Mutating a minibinder against dinitrogenase iron-molybdenum cofactor

The target was the dinitrogenase iron-molybdenum cofactor protein.

Target sequence: MKIAISDAGDGFVAQHFGHCPLFTVIEVDKNKLLSKEVIKNPGHQPGFLPRFLHEKGVNKIVAGGMGQRAINIFEEFNIKVVIGVTGSIDDVIEKILQGTLGEGENLCDH

Starting minibinder: SNNMTASEILREVVRIYDEEGMAYALRGDDRGLEMMARVLRRNGLSEEEVEYVLWIVFVQGNDREIEEYIENR

Predicted complex (target, then binder):
Amino acid sequence: MKIAISDAGDGFVAQHFGHCPLFTVIEVDKNKLLSKEVIKNPGHQPGFLPRFLHEKGVNKIVAGGMGQRAINIFEEFNIKVVIGVTGSIDDVIEKILQGTLGEGENLCDH
Amino acid sequence: SNNMTASEILREVVRIYDEEGMAYALRGDDRGLEMMARVLRRNGLSEEEVEYVLWIVFVQGNDREIEEYIENR
């Protein structure tokens, strides 16, 4: 599973999906981190980012915030969306590996 | 000027998005994007302002924010 995290560039999750300078892309298998890569946001082209991330093989996107139109586009690509996430990139990765990211959020098991 | 009001501009941009925006987002067919950009340019927005509005349309999806930005620029 490949997960993109909107990265503010200062070690923290970006508050807005579309304006983040970076994406931290991780590959996870059975709660183990297989790889971690930081890629640049390809720019300010409206509406391009979901297709770009889909082409990278991303299965899930994690961000502080995202508008409903962008969420709908990700869903058309079968990319799961987790929003309302704050904190350091490293803390978010640890929560992903422990299966605790999104407790009380859209991706919780309820 | 003879330009549309902020509310009229927003309605036209959203109408185009509803018809053509997904084709751009999924397949890169930029007809809808160009149509929205032309509406904004005809109403006096700079290229930078056009990009910002279209970013809000696709990324934030907050129509009130779009209207307020156009009205207050």

Every structure and effect described here came from computational prediction, and none was measured.

The Asp63→Gln variant was predicted to engage the target less strongly than the starting design, which remained the baseline. Asp63, on the binder's fourth helix, had formed a salt bridge with target Arg69. Glutamine has no negative charge to pair with arginine, which may explain why the variant could not be placed reliably on the target.

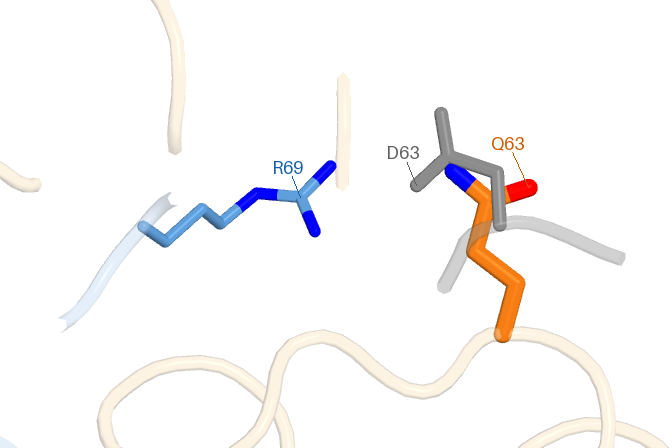
Asp63→Gln beside target Arg69, with the old side chain in gray, the new one in orange and the target in blue. Dashes in these pictures mark polar contacts in a single prediction; the text follows the consensus of the predictions, so the two can differ.

Were the binder to take on Tyr24→Ala and Val57→Gln, the expected result would be weaker binding. Tyr24 had rested against target Pro46 and Gly47 and hydrogen-bonded to the Pro46 backbone, while the backbones of Tyr24 and Val57 bonded to target Arg51 and Arg69, respectively. The new binding arrangement was uncertain, so neither mutation could be singled out, and both were dropped.

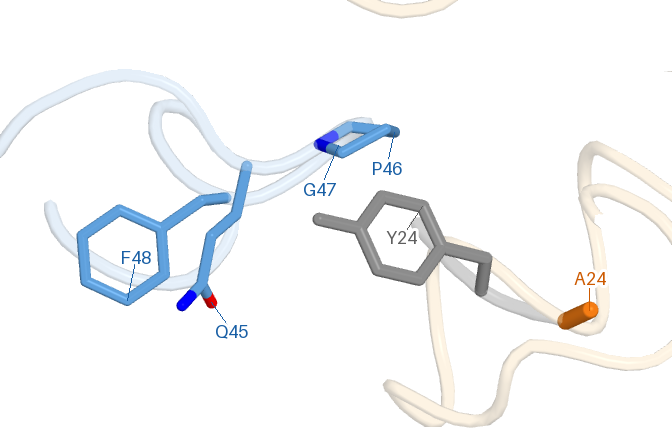
Tyr24→Ala beside target Gln45, Pro46, Gly47 and Phe48.

With Tyr17→Ser, Leu26→Met and Phe58→Ile, the binder ranked far below the baseline in predicted binding. Tyr17 had leaned on target Arg69, Leu26 on target Glu76 and Phe77, and Phe58 on target Pro46 and Gly47. Removing both aromatic rings plausibly cost too much packing surface, though no dependable complex emerged to confirm this. The baseline stood.

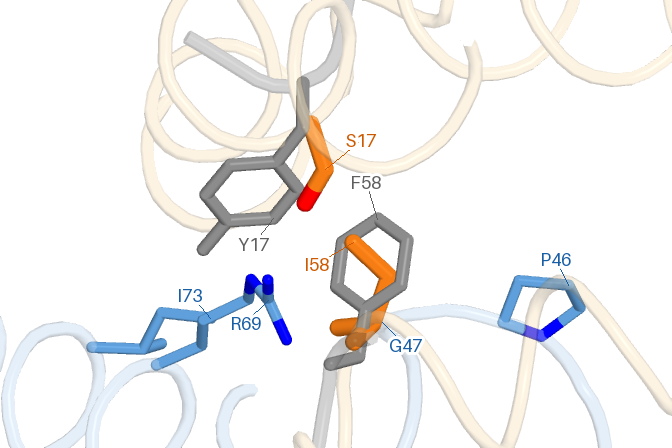
Phe58→Ile and Tyr17→Ser with target Pro46, Gly47, Arg69 and Ile73.

Taken on its own, Tyr24→Ser appeared to favor binding in the model, and it entered the baseline. Serine kept none of the tyrosine's contacts, and binder Ala25 and Leu54 also lost interactions. In exchange, binder Met22 reached target Asn72, Ala25 met target Gly47, and Phe58 met target Ile73. The bulky ring may have kept these residues from settling, despite its own good contacts.

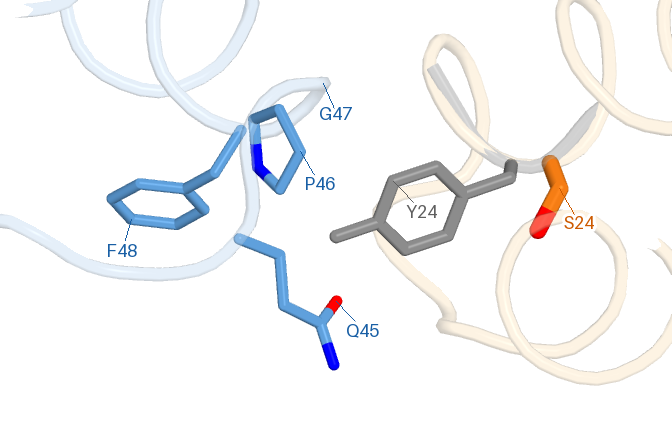
Tyr24→Ser beside target Gln45, Pro46, Gly47 and Phe48.

Our model suggested that Leu33→Val with Val57→Pro hindered recognition of the target, and neither was kept. The shorter Val33 no longer reached target Pro46, and Pro57 gave up a faint contact with target Arg69. The binder shifted, and its Phe58 left Pro46 and met Arg69. Proline may have distorted the third helix, but its effect could not be separated from the lost leucine packing.

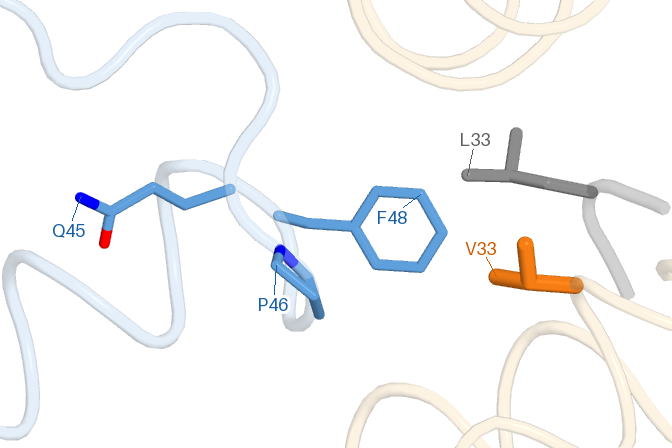
Leu33→Val beside target Gln45, Pro46 and Phe48.

For the variant with Arg42→Glu and Val57→Tyr, expected binding was far weaker than the baseline's, and the pair was discarded. Binder Arg42 had made no lasting contact with the target, and Val57 had only grazed target Arg69. The charge reversal or the bulky ring could have been responsible, but the new complex was too uncertain to explain the drop.

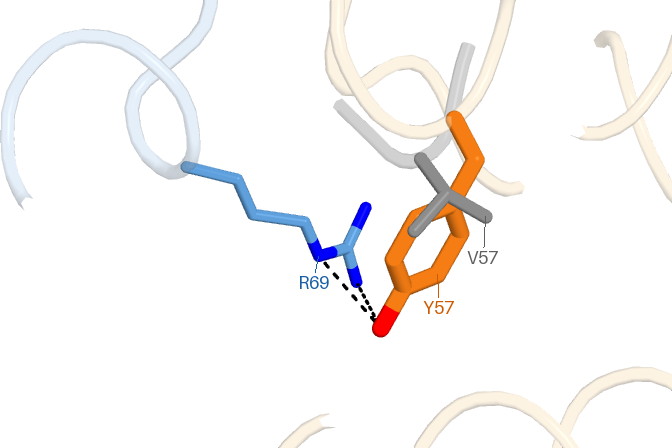
Val57→Tyr beside target Arg69.

The variant with Leu26→Ile and Val59→Asn was predicted to engage the target more strongly than the baseline, and replaced it. Ile26 preserved leucine's contacts with target Arg51, Glu76 and Phe77. Asn59 kept the backbone hydrogen bond to target Gly67 but lay against target Phe17 instead of Gly18. Binder Leu54 also regained target Pro46, while Ala25 lost target Gly47. A subtly better fit seemed plausible, with neither mutation clearly its source.

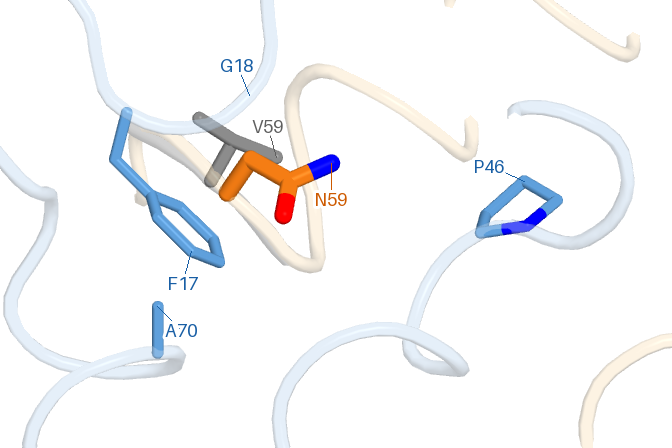
Val59→Asn with target Phe17, Gly18, Pro46 and Ala70.

Were the binder to adopt Ser24→Tyr and Ile56→Glu, the predicted result would be reduced binding. The restored tyrosine again engaged target Pro46 and Arg51, while Glu56 only brushed target His19. However, binder Phe58 lost target Ile73, and Ile26 and Asn59 lost their backbone bonds to target Arg51 and Gly67. This fitted the idea that a ring at position 24 compromised contacts elsewhere, although Glu56 might have contributed. The baseline was unchanged.

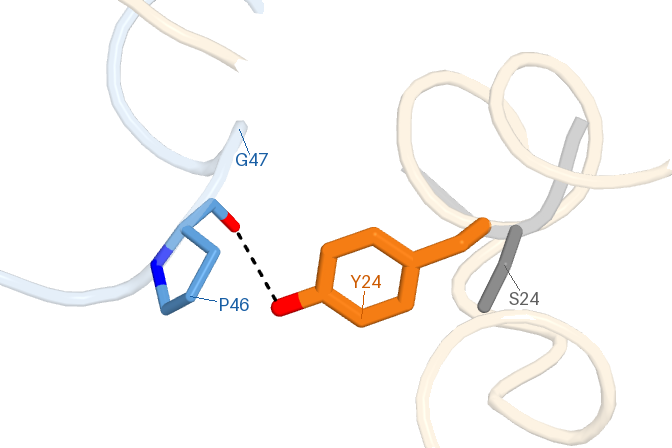
Ser24→Tyr beside target Pro46 and Gly47.

With Glu51→Tyr, Ile56→Glu and Val57→Leu, the binder ranked above the baseline in predicted binding, and all three were carried forward. Where Glu51 had scarcely reached the target, Tyr51 lay on target Pro46 and hydrogen-bonded to the backbone of Gly43 and His44. Tyrosine suits such a loop, offering a flat face for proline and a hydroxyl for exposed peptide groups. Glu56 formed a hydrogen bond with target His19, and Leu57 rested against target Arg69. Binder Trp55 also traded His19 for target Gly43, Pro46 and Leu49. The credit belonged to the set as a whole.

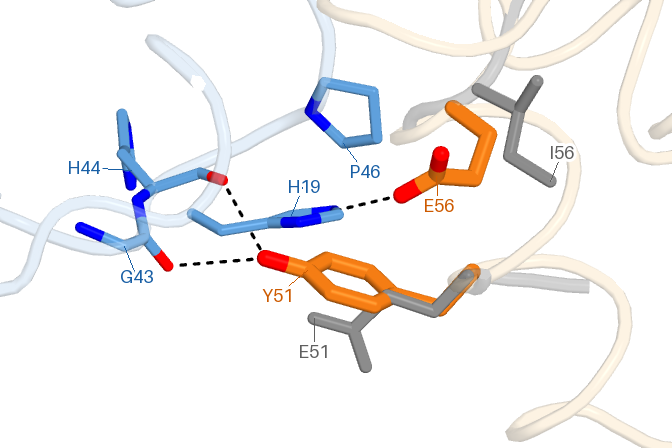
Glu51→Tyr and Ile56→Glu with target His19, Gly43, His44 and Pro46.

Taken together, Met22→Val and Leu54→Lys appeared to disfavor binding heavily in the model, and were dropped. Met22 had spanned Asn72, Ile73 and Glu76 on a target helix, whereas the short, branched valine held none of them. Lys54 still touched target Pro46, but binder Trp55 lost target Leu49. Methionine's reach probably mattered, though the new charge could also have been costly.

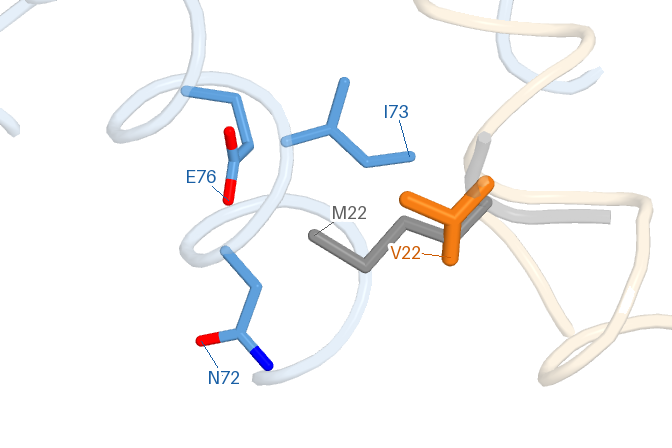
Met22→Val beside target Asn72, Ile73 and Glu76.

Our model suggested that Ala25→Ile greatly hindered recognition of the target, so alanine stayed. Ala25 had only skimmed target Gly47, Arg51 and Ile73. Isoleucine pressed against Gly47 and Ile73 and bonded to Arg51 through its backbone, and binder Ile26 also met Ile73. These added contacts did not explain the decline. Perhaps the space was too tight for a branched side chain, which also suits a helix less well than alanine does.

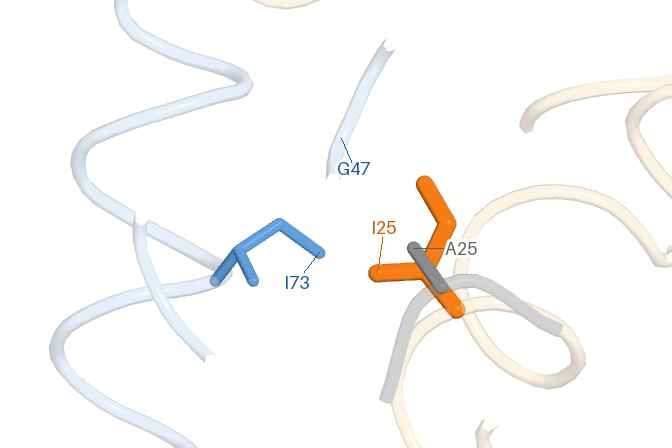
Ala25→Ile beside target Gly47 and Ile73.

For the variant with Ile26→Gln, Phe58→Leu and Asp63→Trp, expected binding was far weaker than the baseline's. Gln26 lost the backbone bond to target Arg51, Leu58 moved from target Pro46 and Gly47 toward Arg69 and Ala70, and Trp63 forfeited the salt bridge to Arg69. The binder changed position, gaining contacts through its Val14 and Tyr17 while its Tyr51 and Trp55 lost hydrogen bonds to target His44 and Gly18. The gains apparently did not offset the looser hold on the target's loops, and the variant was set aside.

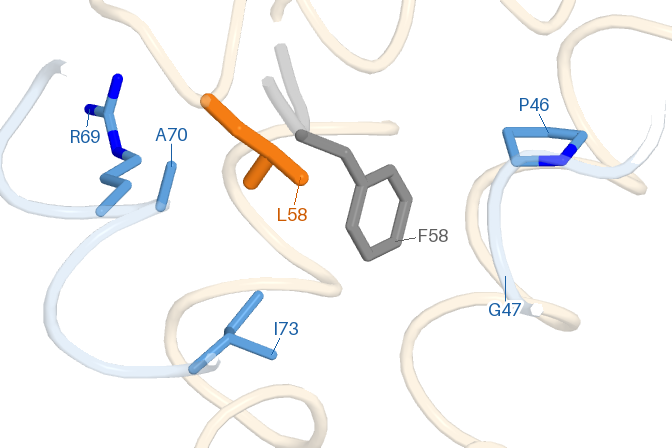
Phe58→Leu with target Pro46, Gly47, Arg69, Ala70 and Ile73.

The variant with Gly28→Phe, Asn59→Ile and Gln60→Tyr was computed to engage the target far less strongly than the baseline, which was retained. Phe28 leaned on target Arg51, and Ile59 preserved asparagine's contacts. Tyr60 stayed against target His16, but both it and binder Trp55 now lacked a hydrogen bond to the backbone of target Gly18. That loss may have mattered, as may replacing a flexible glycine in a binder loop.

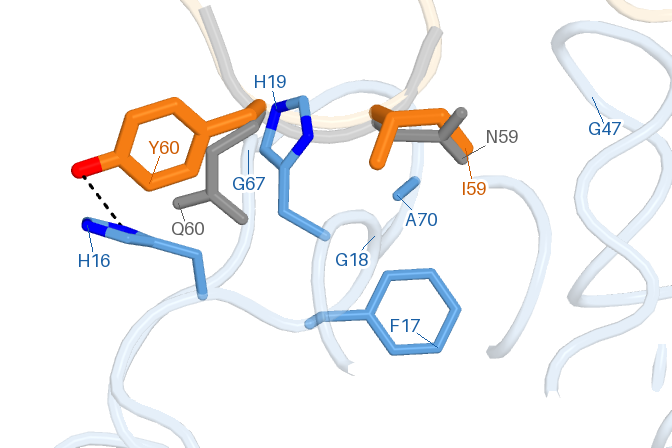
Asn59→Ile and Gln60→Tyr with target His16 through His19, Gly47, Gly67 and Ala70.

Were the binder to take on Phe58→Val, the modelled result would be weaker binding. Valine still touched target Pro46 and Gly47 and kept the backbone bond to target Ala70, but it fell short of Ile73. This single mutation suggested that the ring's value lay in bridging the target's loop and helix. Phenylalanine stayed.

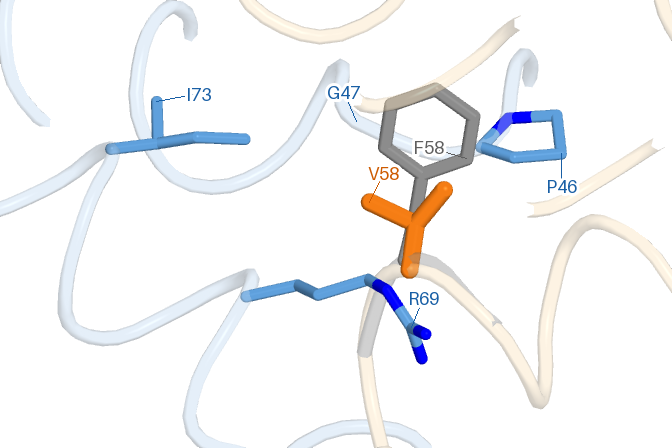
Phe58→Val with target Pro46, Gly47, Arg69 and Ile73.

With Asn59→Tyr, the binder ranked above the baseline in predicted binding and became the new baseline. Tyrosine retained the contacts with target Phe17, Gly18 and Gly67, extended to target Gly47 and Leu49, and hydrogen-bonded to the backbone of Gly47, Phe48 and Leu49. Its ring probably filled space between the target's segments while carrying a hydroxyl to peptide groups beyond asparagine's reach.

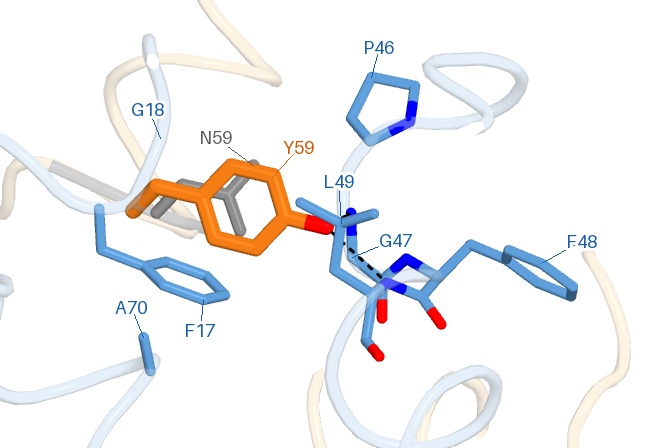
Asn59→Tyr with target Phe17, Gly18, Pro46 through Leu49, and Ala70.

Taken together, Ala25→Ile and Gln60→Asp appeared to disfavor binding in the model, and neither was adopted. Asp60 remained against target His16 and added a hydrogen bond to the Gly18 backbone. Ile25 again pressed on target Gly47 and Ile73, while binder Phe58 lost Ile73 and Tyr51 lost its bond to target Gly43. Isoleucine was the likelier cause, having been unfavorable alone, and aspartate's own effect remained unknown.

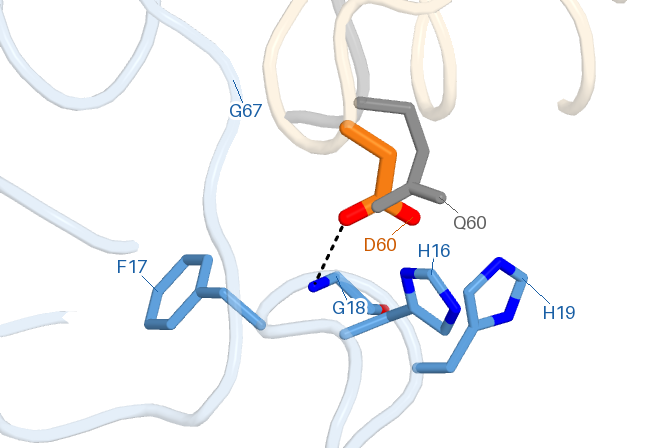
Gln60→Asp with target His16, Phe17, Gly18, His19 and Gly67.

The best design carried Tyr24→Ser, Leu26→Ile, Glu51→Tyr, Ile56→Glu, Val57→Leu and Val59→Tyr, the last by way of asparagine. Its predicted binding ranked far above the starting design's, and its interface was modelled with confidence.

Best design: SNNMTASEILREVVRIYDEEGMASAIRGDDRGLEMMARVLRRNGLSEEEVYYVLWELFYQGNDREIEEYIENR

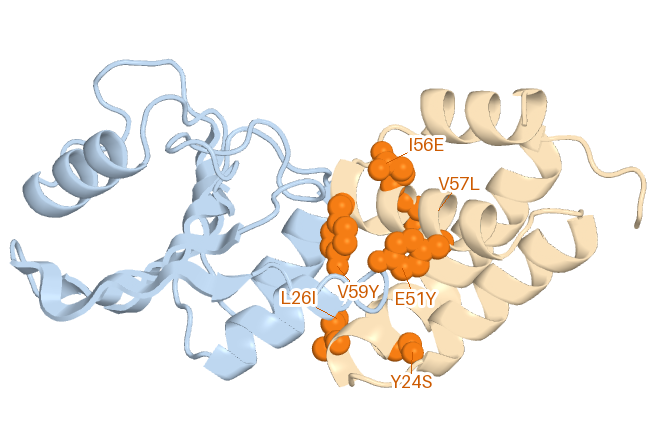
The whole final complex, with the target in pale blue, the binder in pale orange and side chains that differ from the start as orange spheres.

The predictions favored a binder whose third helix presented aromatic side chains to the target's glycine- and proline-containing loops. Single mutations supported Phe58, which bridged target Pro46 and Ile73, and Tyr59, which combined packing with hydrogen bonds to the target backbone. Binder Tyr51, Leu54 and Trp55, joined by Leu33, surrounded target Pro46. Around this core, the favored design set Glu56 against target His19, Gln60 against target His16, and Tyr17, Leu57 and the negatively charged Asp63 around target Arg69. The long Met22 and hydrophobic Ile26 covered the target helix near Glu76. Apart from Asp63, these surrounding positions were varied only in combinations, so their preferences were less certain.

The predictions also favored small side chains at binder positions 24 and 25, serine and alanine respectively, even though larger ones touched more of the target. They disfavored shrinking Phe58 or neutralizing Asp63 and, more tentatively, shortening Met22 or Leu33 or placing proline, glutamine or tyrosine at binder position 57.